Engineer: The site's most distinctive residue is a lysine on one of the strands of the target, a bacterial serine acetyltransferase. The binder is a nanobody, numbered sequentially rather than by an antibody scheme.

Target: MYILRFFYRESSYLFLDSSCSIGKGLFIQQGFSTIVMADLGDNCWINQQVTIGYKDKSGRPKIGNNVRITAGAKVLGNITIGDNVTVGANSVVVKDVPPNCVVVGIPARIIKRDGVTVDEKL

Starting binder: DVQLQASGGGSVQAGGSLRLSCVASQNIVSKAAMGWYRQVPGSQRERVALIISSRTSYAGSVEGRFTISRDNAKNSIYLQMNNLKPEDSAVYYCRALYRYKYWGQGTQVTVSS

Co-folded model of the target and the binder:
């Protein structure tokens, strides 16, 4: 880290890589301290303090439609996030997530699948 | 349980074309995130092409040359590989991300100069 905020810009609180393919209707609520380095489908919702990007050199996430990534979540690596997924606050996702799931935790686990409560590892 | 059966691999000279096919044993292709991956010995499996809903994406090394498609009626996905290069030689795997992660058996693609 730079000692002492050497080059500080208001837009630096949200980084959205221009190389990303991003669908229609992206909603970024409170884009504070948020990094998006992934391809995103339509109608995604991203809260503050979210990091989506590389874990290593293998690649970055590919994210489907209607995905919600809530405050403080980390979605990292060359992984696939299916349609209609919700990533819970402060969760760490480093594995593929099937469609229609809610995942929470560190590391993230599935707590809902197709609207049904479950408890499954990723 | 879901089984994926890939086919269409073979040997071809550089500049040639091949079409890979993958059929699923259950009606999941319209619902799953479907993809093609490839692996050379000693390396990690790399994603080549991905289709989620109606959106496609490709590895940079194959963009413009490879096309992923799906046929929901036949419960299948395809990979059309044009202008093949020796560096495309690998074992190719289809994958479905549905309830779980499902892999097909690999099909060898060999491109000679």
């Amino acid at each position: 880290m730079y000692i002492l905020r050497f080059f500080y810009r208001e837009s630096s609180y949200l980084f959205l890589d221009s190389s990303c393919s991003i669908g229609k209707g992206l909603f970024i609520q409170q884009g504070f301290s948020t990094i998006v380095m992934a391809d995103l489908g339509d109608n995604c919702w991203i809260n503050q303090q979210v990091t989506i990007g590389y874990k290593d050199k293998s690649g970055r996430p590919k994210i489907g439609n209607n995905v919600r990534i809530t405050a403080g979540a980390k979605v990292l690596g060359n992984i696939t996030i299916g349609d209609n997924v919700t990533v819970g606050a402060n969760s760490v996702v480093v594995k593929d997530v099937p469609p229609n799931c809610v995942v929470v935790g560190i590391p993230a686990r599935i707590i809902k699948r197709d609207g049904v409560t479950v408890d499954e590892k990723l | 349980d879901v089984q994926l059966q890939a086919s269409g691999g073979g040997s071809v000279q550089a500049g040639g074309s091949l079409r890979l096919s993958c059929v699923a044993s259950q009606n999941i292709v319209s619902k799953a995130a479907m993809g093609w991956y490839r692996q050379v010995p000693g390396s990690q499996r790399e994603r080549v092409a991905l289709i989620i809903s109606s959106r496609t994406s490709y590895a940079g090394s194959v963009e413009g040359r490879f096309t992923i498609s799906r046929d929901n009626a036949k419960n299948s996905i395809y990979l059309q590989m044009n202008n093949l290069k020796p560096e495309d030689s690998a074992v190719y795997y289809c994958r479905a991300l549905y309830r779980y992660k499902y892999w097909g058996q690999g099909t060898q693609v060999t491109v000679s100069s």

Analyst: That lysine is the target's Lys62, and the site also includes Thr80, Asp83, Asp96 and Arg113. Every structure and outcome here is predicted, with no binding measurements involved. The starting binder is the reference until a variant beats it.

Engineer: How does the variant with alanine in place of Ser53, in the binder's CDR2, compare with the reference in affinity?

Analyst: It is predicted to fall far short. Ser53 hydrogen-bonds to the target's Asp83, and the variant has no reliable placement on the target. Alanine lacks the hydroxyl, so losing that bond is the likely cause.

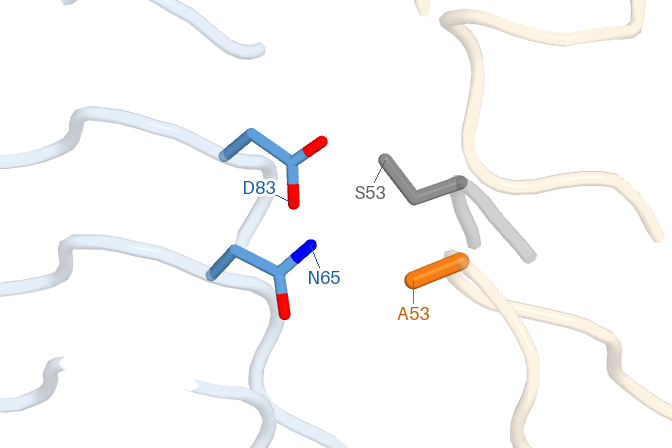
Alanine in place of Ser53 near the target's Asn65 and Asp83, with the old side chain gray, the new one orange and target residues blue. Each close-up shows one of several predicted models, with close polar atoms joined by dashes; the text follows the consensus of the predictions, so the two can differ.

Engineer: Is the variant with proline in place of Tyr100, in CDR3, predicted to be the better binder?

Analyst: No, predicted far worse. Tyr100 has no consistent contact with the target, yet with proline the binding mode becomes uncertain. Contacts don't explain this, though proline's rigid backbone may distort the loop.

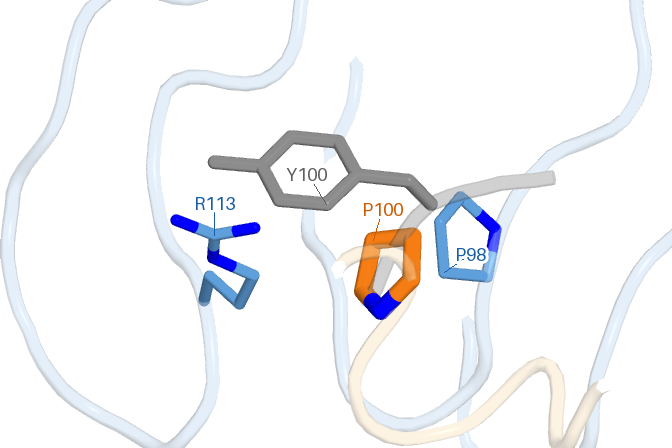
Proline in place of Tyr100, shown with the target's Pro98 and Arg113.

Engineer: Glutamate in place of Ile52, in CDR2, would impair recognition of the target. True?

Analyst: True, recognition is predicted to be severely impaired. Ile52 rests against the target's Lys62 and Gly64, while the variant finds no convincing fit. An acid might seem a natural partner for lysine, but this spot probably needs nonpolar contact instead.

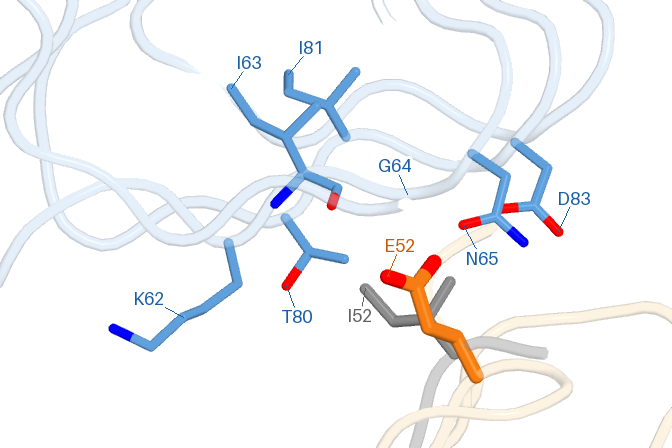
Glutamate in place of Ile52, laid onto the reference pose near the target's Lys62, Gly64 and Asp83.

Engineer: Does glutamine in place of Ser53 leave the target bound more firmly?

Analyst: No, far less firmly in the prediction. Serine's bond to the target's Asp83 gives way to an unresolved interface. Glutamine can donate hydrogen bonds too, but it may be too long to make this one.

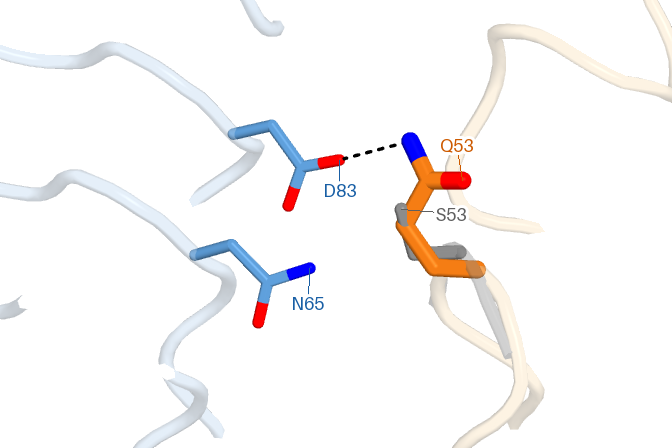
Glutamine in place of Ser53, beside the target's Asn65 and Asp83.

Engineer: Does glutamate in place of Ser53 give better affinity than the reference has?

Analyst: No, much poorer predicted affinity, with no trustworthy docking. Glutamate would bring a negative charge toward the target's Asp83, where serine offers a hydrogen bond. The failures of alanine, glutamine and glutamate together suggest a need for a short donor.

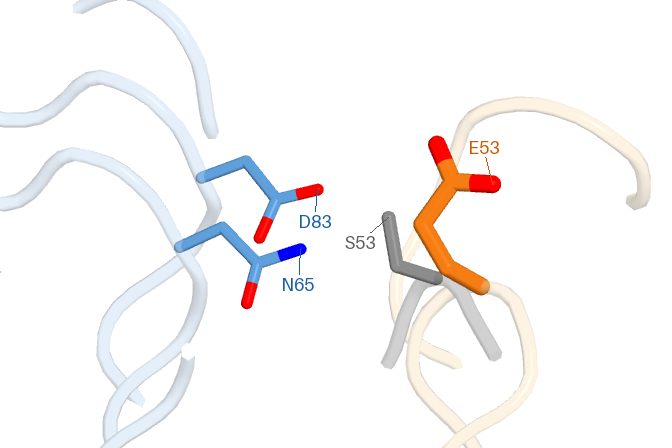
Glutamate in place of Ser53, laid onto the reference pose beside the target's Asn65 and Asp83.

Engineer: Would arginine in place of Tyr98, in CDR3, be worth keeping for binding?

Analyst: No, predicted binding declines sharply. The binder's Tyr98 only grazes the target's Pro98, Pro99 and Arg113, and the variant cannot be placed with confidence. Such light contact hardly explains the loss, so the ring may help shape CDR3.

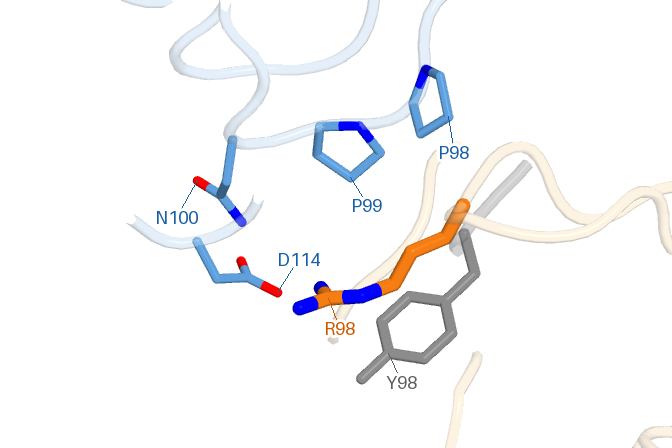
Arginine in place of Tyr98, laid onto the reference pose near the target's Pro98, Pro99 and Asp114.

Engineer: How does glycine in place of Ser57, in CDR2, compare with the reference?

Analyst: It falls well short in predicted affinity. Ser57 just brushes the target's Asp39 and Lys62, yet the glycine variant has no settled position. The contacts say little here, although glycine's flexibility could loosen this stretch of backbone.

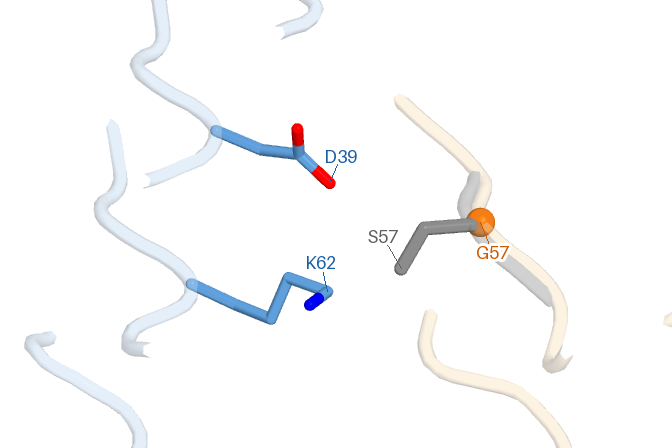
Glycine in place of Ser57, laid onto the reference pose by the target's Asp39 and Lys62.

Engineer: Is the variant with valine in place of Tyr98 predicted to bind better?

Analyst: No, predicted far worse. Tyrosine's faint contact with the target's prolines and Arg113 is again replaced by an uncertain arrangement. Since a small nonpolar residue fails just as a long charged one does, something particular to tyrosine, perhaps its ring, seems to matter.

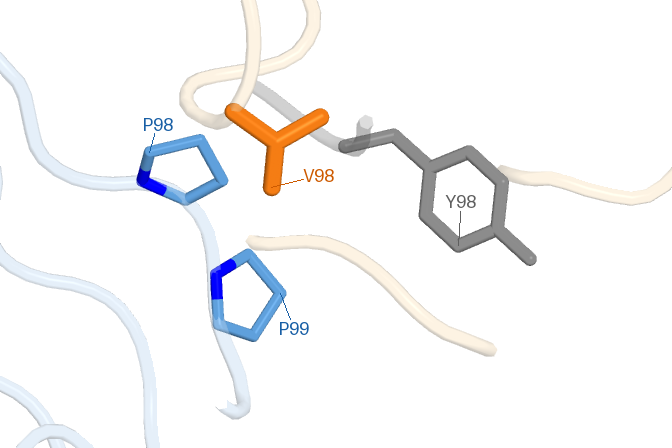
Valine in place of Tyr98, laid onto the reference pose near the target's Pro98 and Pro99.

Engineer: Tyrosine in place of Leu50, in CDR2, would impair recognition. True?

Analyst: True, predicted recognition is impaired, though less drastically. Leu50 lies against the target's Lys62 and Thr80, and no dependable complex emerges with tyrosine. The larger, rigid ring may not fit the space leucine fills.

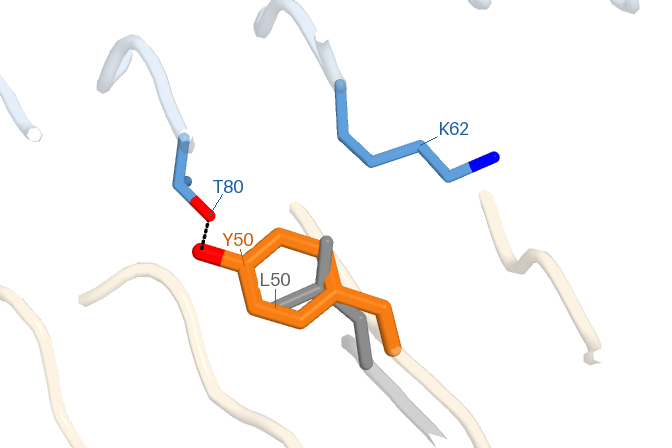
Tyrosine in place of Leu50, next to the target's Lys62 and Thr80.

Engineer: Does asparagine in place of Ala33, in CDR1, leave the target bound more firmly?

Analyst: No, less firmly as modelled. Ala33 makes only glancing contact with the target's Thr80, and the variant's placement is unclear. A bigger, polar side chain might crowd the interface, but the contacts don't establish that.

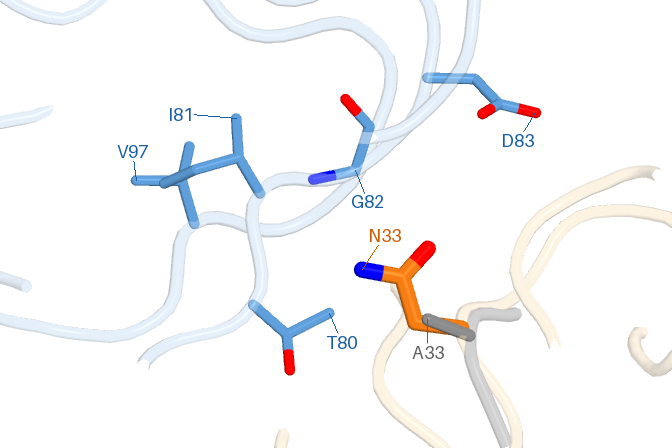
Asparagine in place of Ala33, near the target's Thr80, Asp83 and Val97.

Engineer: Does threonine in place of Arg55, in CDR2, give better affinity?

Analyst: No, poorer predicted affinity. Arg55 hydrogen-bonds to the target's Ser21 and the backbone of Leu40, and leans on Gly41. The variant has no well-defined binding mode, plausibly because threonine is too short to reach that loop.

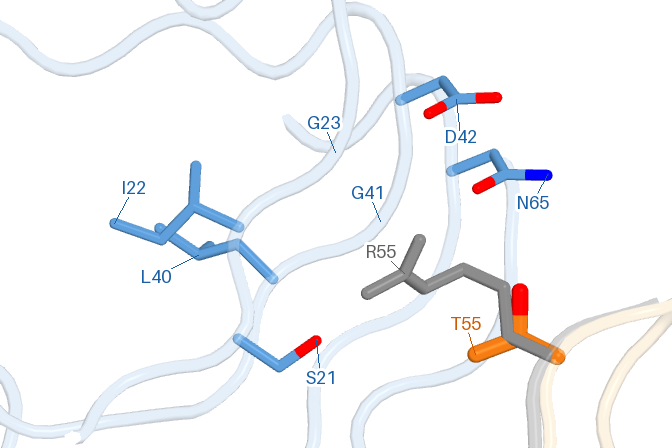
Threonine in place of Arg55, laid onto the reference pose near the target's Ser21, Leu40 and Gly41.

Engineer: Would aspartate in place of Ile52 be worth adopting?

Analyst: No, computed binding drops steeply. Isoleucine's contact with the target's Lys62 and Gly64 gives way to an unreliable fit. As with glutamate, the likely trouble is a charge in a nonpolar contact, with the target's Asp83 nearby.

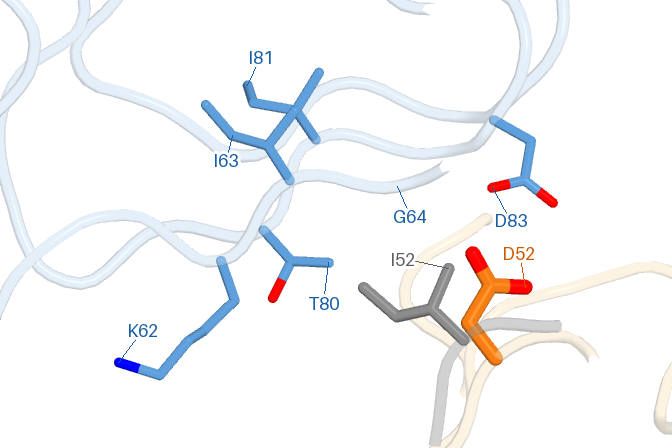
Aspartate in place of Ile52, laid onto the reference pose near the target's Lys62, Gly64 and Asp83.

Engineer: How does leucine in place of Ile52 compare with the reference in affinity?

Analyst: It is predicted to outperform it, and becomes the new reference. Leucine keeps isoleucine's contacts with the target's Lys62 and Gly64 and adds Ile63 and Thr80, while the binder's Ser57 now nestles against Lys62. Leucine is similarly nonpolar but branches farther from the backbone, which seems to suit this surface.

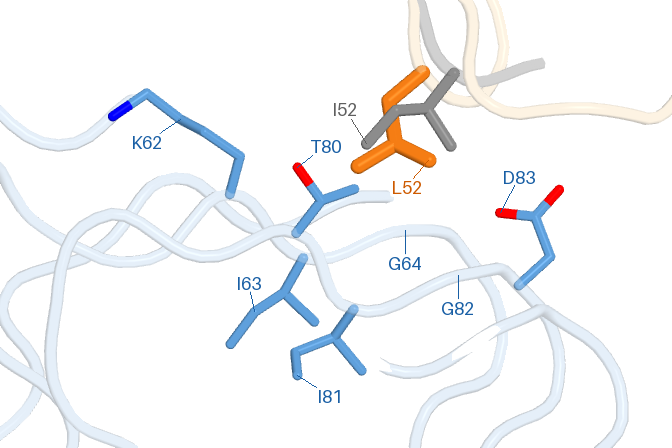
Leucine in place of Ile52, beside the target's Lys62, Ile63, Gly64 and Thr80.

Engineer: With Leu52 kept, is the variant with tyrosine in place of Arg99, in CDR3, predicted to be the better binder?

Analyst: No, predicted worse. In this reference, Arg99 hydrogen-bonds through its backbone to the target's Arg113 and forms a salt bridge with Asp114. Tyrosine keeps the backbone bond and lies along Arg113, and the binder's Leu97 gains contact with the target's Val97. However, the salt bridge becomes an ordinary hydrogen bond, and the added contact apparently doesn't compensate.

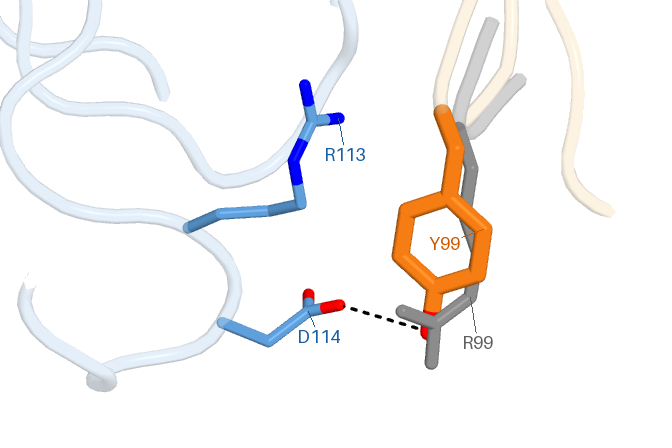
Tyrosine in place of Arg99, next to the target's Arg113 and Asp114.

Engineer: Tyrosine in place of Arg55 would impair recognition. True?

Analyst: Not true; predicted recognition improves, and this variant becomes the reference. Arg55 here hydrogen-bonds to the target's Ser21, touches Gly41 and forms a salt bridge with Asp42. Tyrosine instead covers the target's Asp39, Leu40, Gly41 and Ile63, and hydrogen-bonds to the backbone of Asp39 and Ile63.

Elsewhere, the binder's Ser54 gains a hydrogen bond to the target's Asn65 and its Leu97 meets the target's Val97, while its Leu52 loses touch with Ile63, Gly64 and Thr80. Given threonine's result, reach and broad contact seem to matter more at position 55 than charge.

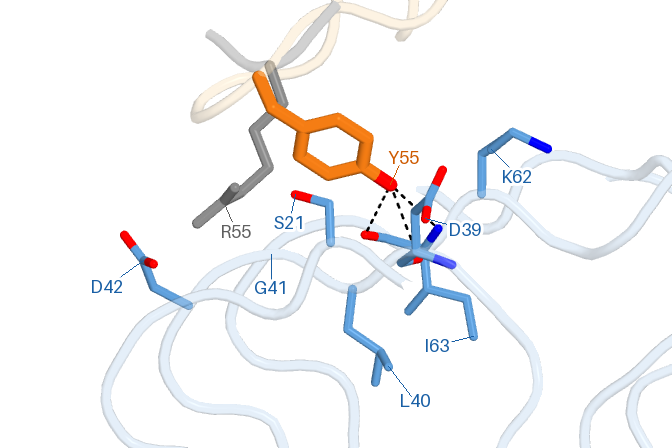
Tyrosine in place of Arg55, among the target's Asp39, Leu40, Gly41 and Ile63.

Engineer: With Tyr55 kept too, does valine in place of Leu52 leave the target bound more firmly?

Analyst: No, far less firmly by prediction. Leu52 still presses on the target's Lys62, whereas the valine variant has no credible placement. Valine is shorter and, like isoleucine, branches next to the backbone, so nonpolar character alone appears insufficient.

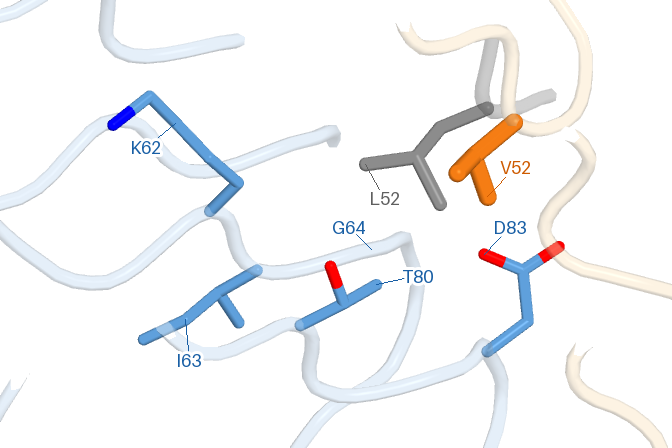
Valine in place of Leu52, laid onto the reference pose near the target's Lys62, Gly64 and Thr80.

Engineer: Which design is best overall?

Analyst: The one with leucine in place of Ile52 and tyrosine in place of Arg55. It is predicted to bind far better than the start, with a confidently modelled interface.

Final binder: DVQLQASGGGSVQAGGSLRLSCVASQNIVSKAAMGWYRQVPGSQRERVALILSSYTSYAGSVEGRFTISRDNAKNSIYLQMNNLKPEDSAVYYCRALYRYKYWGQGTQVTVSS

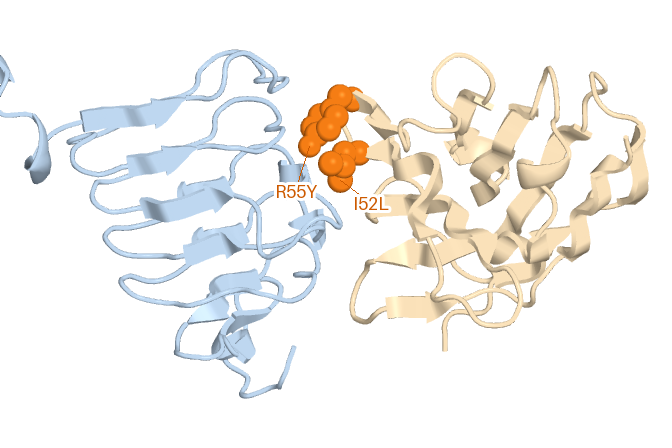
The whole final complex, with the target pale blue, the binder pale orange and the substituted side chains, Leu52 and Tyr55, as orange spheres.

Engineer: What does this target want from a binder?

Analyst: In CDR2, the predictions favor leucines at positions 50 and 52 against the target's Lys62, with Ser57 alongside. They favor a short hydrogen-bond donor, serine, at 53 for the target's Asp83, and tyrosine at 55 to cover the loop from Asp39 to Gly41 and bond to the target's backbone.

In CDR3, they favor arginine at 99 beside the target's Arg113 and Asp114, and keeping Tyr98 and Tyr100 despite their scant contact. Other binder residues share the modelled interface but are untested by substitution: Arg47 bonds to the target's Asn78 and Thr80, Ser54 bonds to Asn65, Arg95 pairs with Asp96, and Leu97 fills a patch around Val97 and Pro98.

The predictions disfavor acids at binder positions 52 and 53, side chains too short at 52 or 55, and a longer or hydroxyl-free one at 53. They also weigh against extra bulk at 33 or 50, glycine at 57 and proline at 100.